# Shaping a nanobody against a bacterial TUDOR domain protein

The target was a hypervirulence associated protein TUDOR domain-containing protein from Burkholderiaceae, possibly a single domain of it: MYRSEYPMSQLLKPGDRVGWNTPQGVTQGKVVRVISAHTTVEGRTVDASPSGPHYEVQSEKSGKHAIHRGEALHRIKN

The starting binder was a 120-residue nanobody: QVQLQESGGGLVQAGGSLRLSCAASGSIFGIIETGWYRQAPGKQRELLASIWSDGFTIYADSVKDRFTISRDNAKNTVYLQINSLKPEDTAVYYCNSEVDLGNGDYKDYWGQGTQVTVSS

The two are predicted to dock like this:
Amino acid sequence: MYRSEYPMSQLLKPGDRVGWNTPQGVTQGKVVRVISAHTTVEGRTVDASPSGPHYEVQSEKSGKHAIHRGEALHRIKN
Amino acid sequence: QVQLQESGGGLVQAGGSLRLSCAASGSIFGIIETGWYRQAPGKQRELLASIWSDGFTIYADSVKDRFTISRDNAKNTVYLQINSLKPEDTAVYYCNSEVDLGNGDYKDYWGQGTQVTVSS
Repeated sequence: MYRSEYPMSQLLKPGDRVGWNTPQGVTQGKVVRVISAHTTVEGRTVDASPSGPHYEVQSEKSGKHAIHRGEALHRIKN
Repeated sequence: QVQLQESGGGLVQAGGSLRLSCAASGSIFGIIETGWYRQAPGKQRELLASIWSDGFTIYADSVKDRFTISRDNAKNTVYLQINSLKPEDTAVYYCNSEVDLGNGDYKDYWGQGTQVTVSS
């Protein structure tokens, strides 16, 4: 039995609706971009790769952006 | 292929409560999310609540104070507790499960619906 060190997560694209946890509770918003390479966003290092992408998301209530790995995001259909 | 069967609907007086059940059968491995929806005559179907396999839940603002989604994995059943019911909650309630097919593709399955009627 093989155990993955990197759990499979949903593949997301710009425009997808998503929900995630924050310290203030559950929130939702949209994917703004996919980050597939090591980069810096607003002074923070994002260690992403093509096989382990990160996603920049924008909260629909606050308008603030955040960066999350795919496993932290839950795609909302409809 | 997944089959979903809703139950627990019926006629209830305003202020009452019901617990709706969405029982899943068939090839249920791979369900990643189950959601409850409703549709009243002449209106669009609306998402009420969803629960993911990791336990994450989300609610529509209109019902977050009155509805609670939960899951019993032993019975492969997702519940929607609907409290403080109002006549405007009258609708057919549907469940939907999204299934990961294991190749990056996903498929949605819908139940047949259960009628909830709230009398004033």

Residues are numbered sequentially along each chain, without an antibody numbering scheme. All structures and outcomes described here came from a structural model and, however plausible, remain unverified predictions.

The site combined a patch of target strands (G19, W20, N21, V26 and Q28) with loop residues, chiefly Q10 and the stretch from H74 to K77. The binder's CDR2 lay against the strands, H74 and I76, while CDR1 and CDR3 met Q10 and the positively charged end of that stretch. Each step tested one or two substitutions against the baseline, the best design up to that point.

## The starting contacts of the three CDRs

Step 1 combined F56L and D108K in the binder. F56, in CDR2, had rested on target G19, W20, N21, V26 and H74, while D108, in CDR3, had formed a salt bridge with target K77. In the model, the pair appeared to leave affinity far lower. No reliable complex emerged. Leucine lacks a broad ring, and lysine would repel K77, so either could have been responsible.

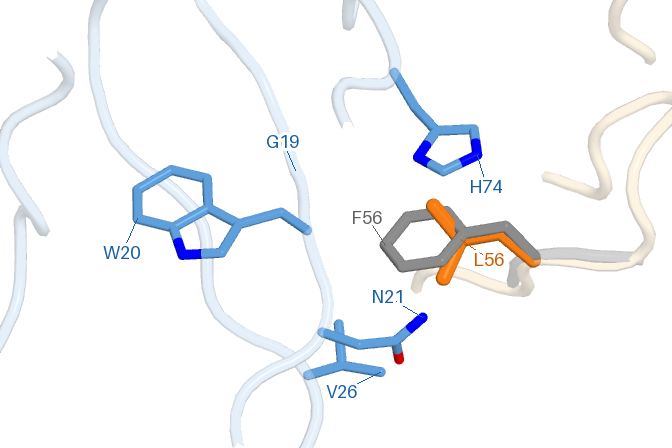
F56L beside target G19, W20, N21, V26 and H74, with the old side chain gray, the new one orange and target residues blue. Here and below, any dashes link polar atoms that lie close in one sampled model; a bond that most other predictions lack is treated as absent in the text.

Step 2 made the substitution Y106F in CDR3, where the tyrosine had leaned against target Q10. Carrying it, the nanobody was predicted to be a stronger binder, and it became the baseline. F106 leaned on Q10 too, so the contacts did not explain the gain. Perhaps the ring did the useful work, while the hydroxyl cost something to remove from water.

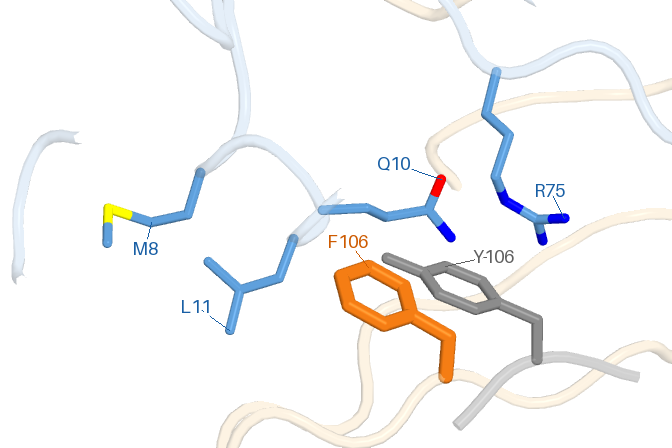
Y106F with target M8, Q10, L11 and R75.

Step 3 tried D54N in CDR2. The aspartate had touched target Y6 and H74 and hydrogen-bonded to the histidine. In predicted binding, the advantage went to the baseline by a wide margin. The model could not place the variant with confidence. Asparagine has nearly the same shape but trades a charged acceptor oxygen for a donor group, which suggested that H74 was better served by a carboxylate.

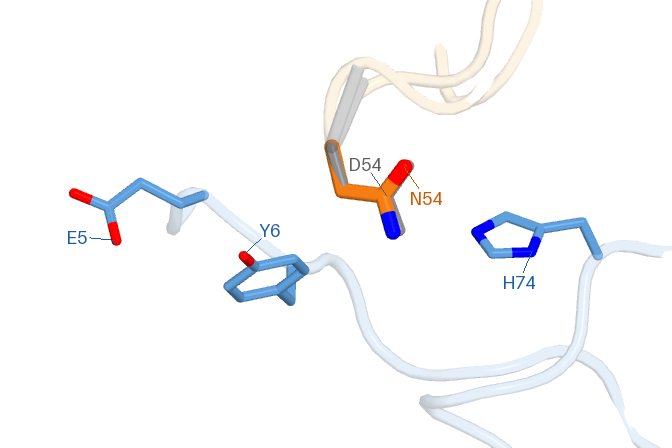
D54N with target E5, Y6 and H74.

Step 4 paired W52L in CDR2 with F106Q. Binder W52 had lain against target H74, and F106 against Q10. This form was predicted to perform far worse than the baseline, and it had no settled binding position. Two aromatic surfaces had gone at once, probably weakening the packing, but their effects could not be separated.

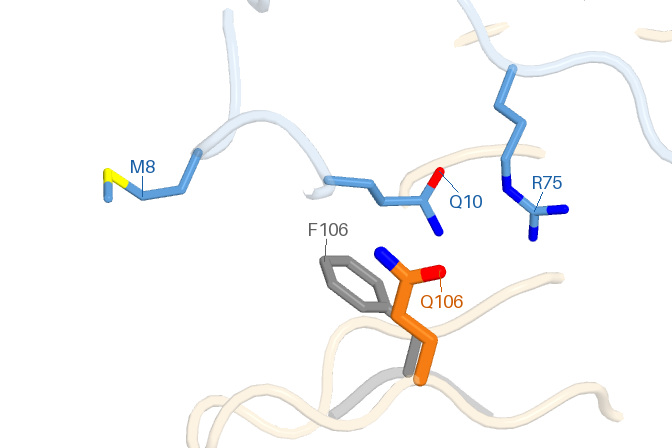
F106Q with target M8, Q10 and R75.

Step 5 combined I32N in CDR1 with D108F. The isoleucine had touched target P7 and Q10, and the aspartate had paired with K77. With these substitutions, the binder was expected to bind much less tightly. N32 made no consistent contact, and F108 only grazed K77. The binder's unchanged E98 also lost its hydrogen bond to Q10 and its salt bridge to R75, so the disturbance seemed to spread beyond the substituted positions.

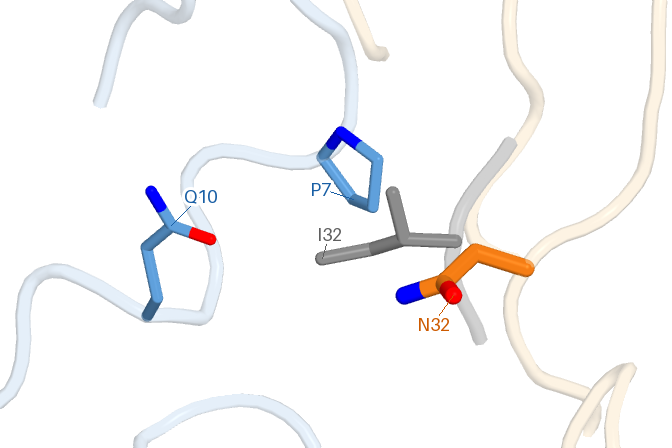
I32N with target P7 and Q10.

## CDR2, from Q28 to H74

Step 6 brought W52F and I58W into CDR2. W52 had rested on target H74, and I58 on Q28 and I76. The pair appeared to raise predicted affinity, and both substitutions joined Y106F in the baseline.

F52 kept the contact with H74. W58 still lay against I76 and now hydrogen-bonded to Q28, something tryptophan's ring NH can do and an isoleucine side chain cannot. Elsewhere, binder framework residue L47 came against target K77, and binder E98 gained a salt bridge to the same lysine. The smaller ring at 52 may have let the binder settle differently, but neither substitution was tested alone.

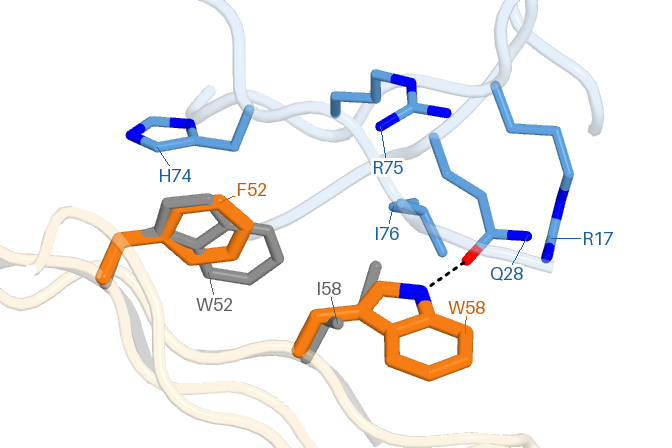
I58W and W52F with target R17, Q28, H74, R75 and I76.

## The strand patch and the K77 region

Step 7 tried F56M with D108S, replacing the binder's ring on the strand patch and one of its acidic partners for target K77. The variant was predicted to be a much weaker binder than the baseline. It yielded no trustworthy complex. Methionine is hydrophobic but flexible, and serine has no charge to offer a lysine, so both were plausible causes.

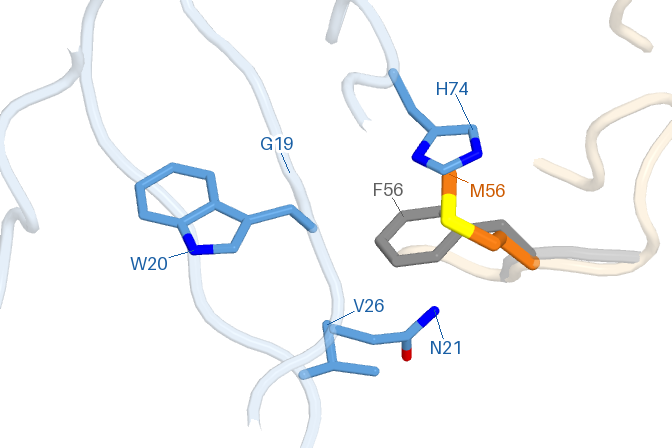
F56M with target G19, W20, N21, V26 and H74.

Step 8 combined I32V and E98F. In this baseline, binder I32 only brushed target Q10, whereas E98, in CDR3, hydrogen-bonded to Q10 and formed a salt bridge with K77. The computed comparison strongly favored the baseline, and the variant's placement was uncertain. Phenylalanine could replace neither polar interaction, making it the likelier cause, although the valine could not be cleared.

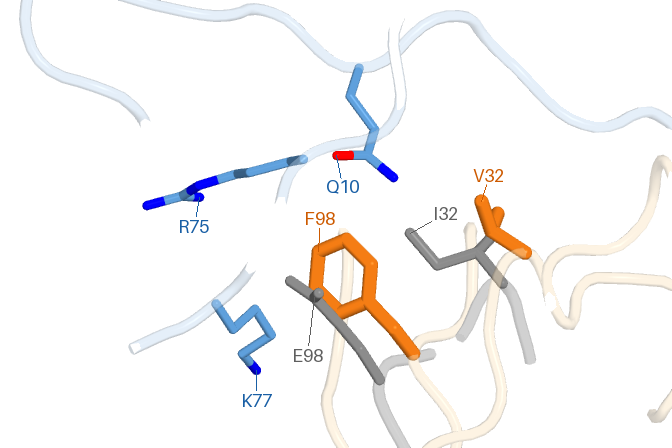
E98F and I32V with target Q10, R75 and K77.

Step 9 made the single substitution F56T, at the binder residue covering target G19, W20, N21, V26 and H74. The threonine form performed far worse in the prediction, with no dependable docking. A short, branched side chain probably could not span the patch. Because glycine has no side chain, G19 may offer a shallow surface that suits a flat ring.

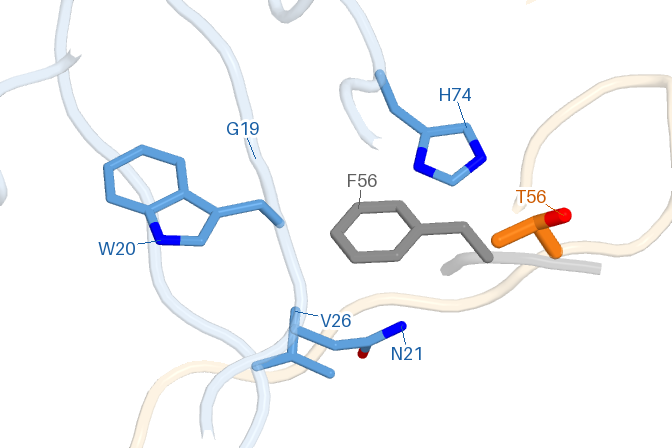
F56T with target G19, W20, N21, V26 and H74.

Step 10 tested E98H alone, replacing the binder glutamate that linked target Q10 and K77. With it, the binder was expected to bind far less tightly. The model found no convincing arrangement. Histidine can form hydrogen bonds but carries no negative charge, so being polar was apparently not enough beside K77.

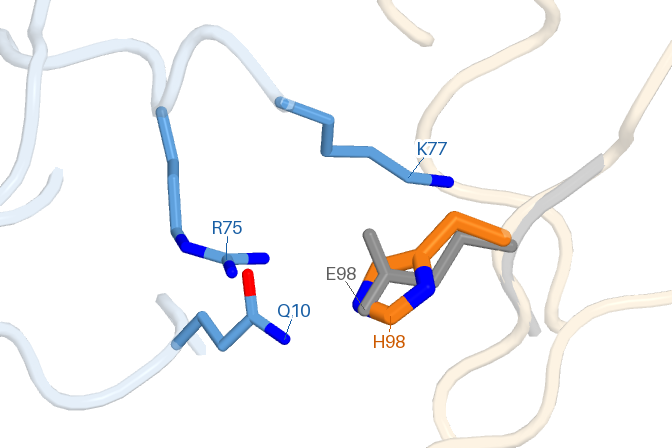
E98H with target Q10, R75 and K77.

## Around H74 and the neighboring strands

Step 11 introduced F56A, cutting the side chain that lay across the strands and target H74 down to a methyl group. Modelled affinity appeared much lower, and no reliable complex formed. Alanine adds nothing that could clash, so lost packing was the simplest explanation.

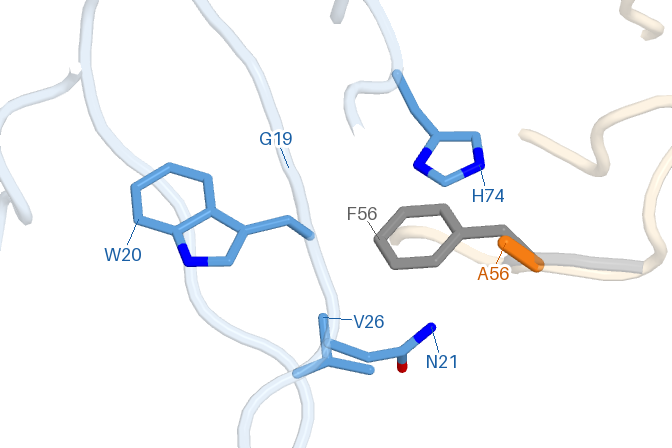
F56A with target G19, W20, N21, V26 and H74.

Step 12 tried F56N, putting an amide where the binder's ring had touched target N21 and its neighbors. This variant was predicted to be a far weaker binder. It could not be positioned with confidence. Any hydrogen bonds that asparagine might have offered apparently could not make up for the missing nonpolar surface.

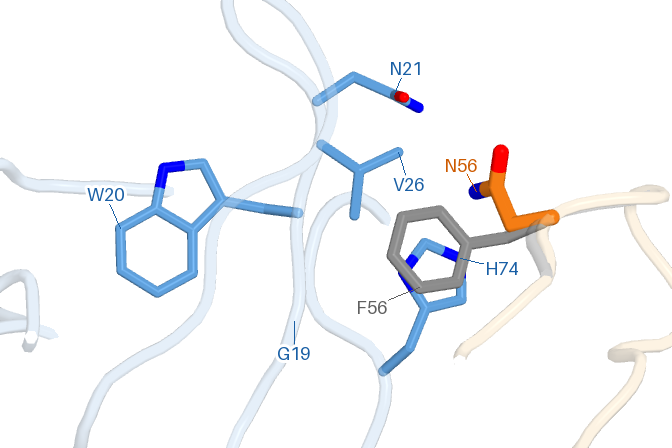
F56N with target G19, W20, N21, V26 and H74.

Step 13 returned to D54N, now alongside F52 and W58. Binder D54 had still touched target H74 and hydrogen-bonded to it. In predicted binding, the baseline held a large advantage. Once more the variant lacked a settled position, suggesting that the preference for aspartate had survived the reshaping of CDR2.

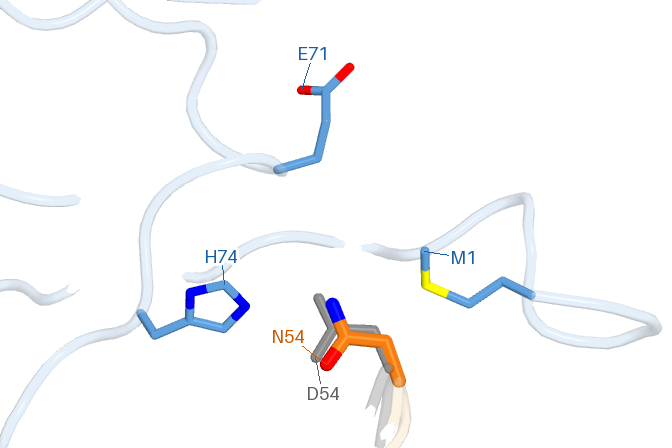
D54N with target M1, E71 and H74.

Step 14 paired F56Y with the reversion W58I. Binder F56 had covered the strand patch, while W58 had hydrogen-bonded to target Q28 and rested on I76. This form was computed to perform far worse than the baseline, and it gave no credible complex. Earlier designs had docked with I58, so suspicion fell on the tyrosine's hydroxyl, which might not fit the patch. Isoleucine also gave up the side-chain bond to Q28, however, so the cause remained open.

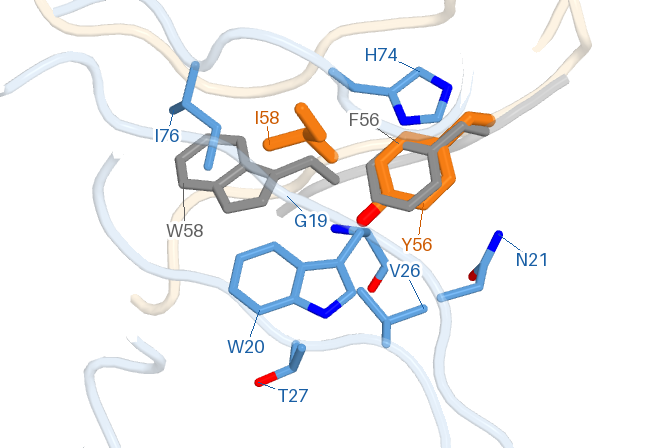
F56Y and W58I with target G19, W20, N21, V26, H74 and I76.

## The acidic residues and the CDR2 rings

Step 15 combined E33Y in CDR1 with E98D. Both binder glutamates had formed salt bridges with target K77, and E98 had also hydrogen-bonded to Q10. With the pair, binding was expected to be much weaker. Y33 lay against K77 without a charge to match it. D98 kept its salt bridge but touched and hydrogen-bonded to target Y6 in place of Q10, and binder F106 lost Q10 as well. The new contacts apparently did not repay those losses.

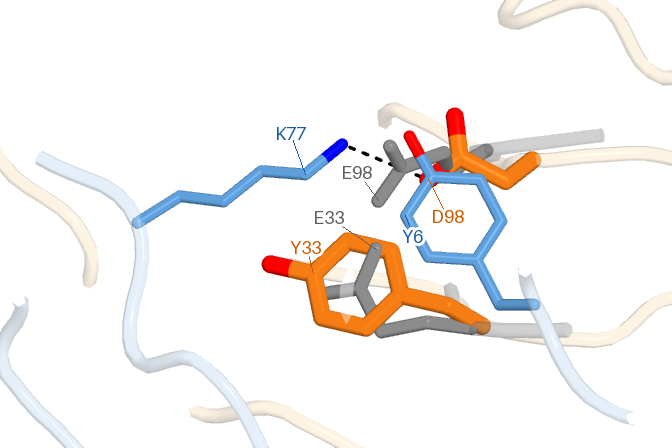
E98D and E33Y with target Y6 and K77.

Step 16 made F56G, removing the binder side chain that had spanned target G19, W20, N21, V26 and H74. This appeared to leave predicted affinity far lower, with no clear binding position. Glycine may have loosened CDR2, but the missing ring was an explanation shared with threonine, alanine and asparagine.

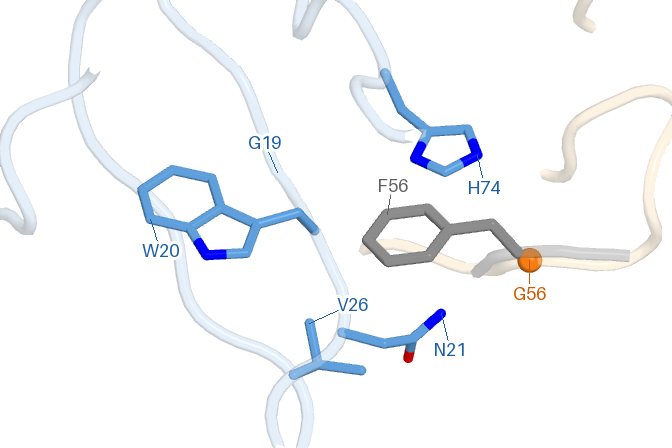
F56G with target G19, W20, N21, V26 and H74.

Step 17 tried D54Q at the binder's hydrogen-bonding partner for target H74. Carrying glutamine, the nanobody was predicted to be a much weaker binder. Its placement was again unreliable. A longer amide did no better than a short one, consistent with a need for the carboxylate.

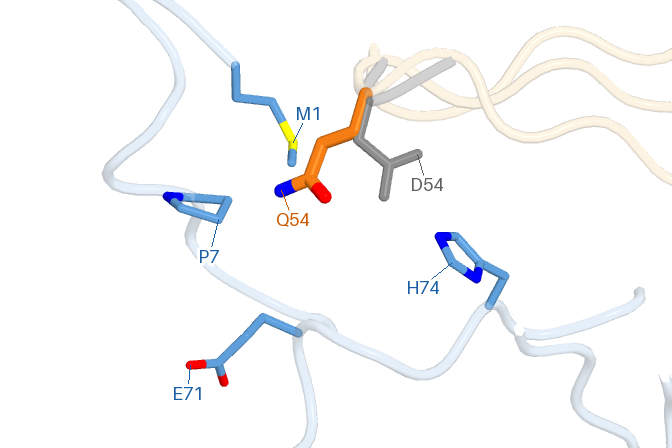
D54Q with target M1, P7, E71 and H74.

Step 18 combined the reversion F52W with E98D. Binder F52 had rested on target H74, and E98 had linked Q10 and K77. The computed comparison favored the baseline, though less heavily than in step 15. W52 kept the H74 contact, and D98 retained both the hydrogen bond and the salt bridge while also lying against K77. Binder E33, however, lost its salt bridge to K77. The shorter acid or the larger ring may have shifted the fit around that lysine.

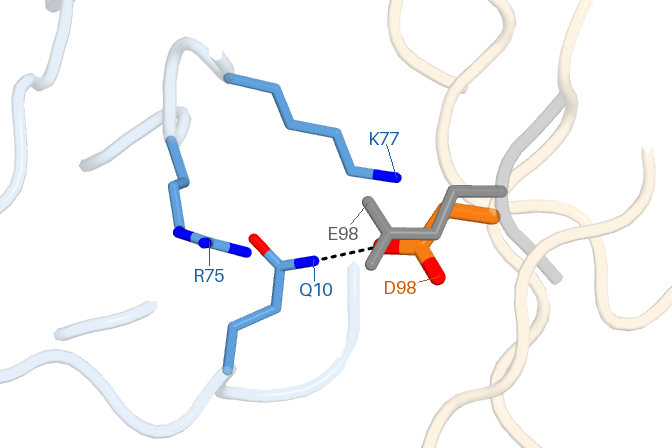
E98D with target Q10, R75 and K77.

## The whole interface

The best design overall came from step 6 and carried W52F, I58W and Y106F: QVQLQESGGGLVQAGGSLRLSCAASGSIFGIIETGWYRQAPGKQRELLASIFSDGFTWYADSVKDRFTISRDNAKNTVYLQINSLKPEDTAVYYCNSEVDLGNGDFKDYWGQGTQVTVSS

It was predicted to bind far better than the starting nanobody, although its modelled interface was only moderately confident.

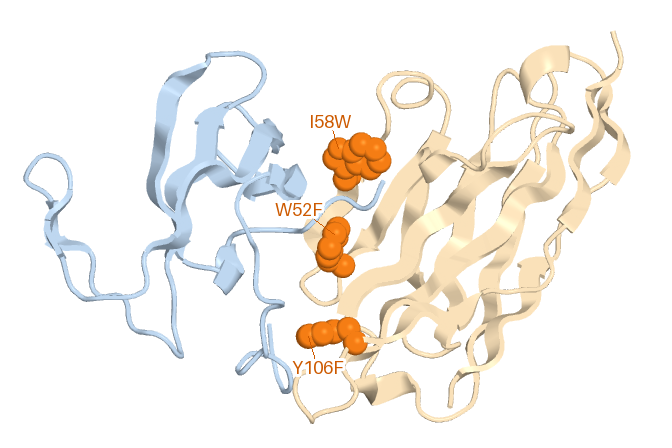
The final complex, with the target pale blue, the binder pale orange and the side chains that differ from the start as orange spheres.

The predictions favored a binder with aromatic rings at four positions. F56 covered the target's strand patch, and every replacement tested alone was much worse. F52 on H74 and W58 on I76, with its hydrogen bond to Q28, were favored as a pair. At binder position 106, against target Q10, phenylalanine was preferred to tyrosine.

They also favored well-placed negative charge: D54 against target H74, and E33, E98 and D108 around target K77, supported by a hydrogen bond from binder N96 and packing from L47. The evidence was most direct for D54 and E98, since E33 and D108 were changed only in combinations. Binder K64 remained near the like-charged target K61, a possible liability that was never tested.

On these predictions, a designer should avoid small or polar side chains at 56, amides at 54, and changes that strip acidic partners from K77.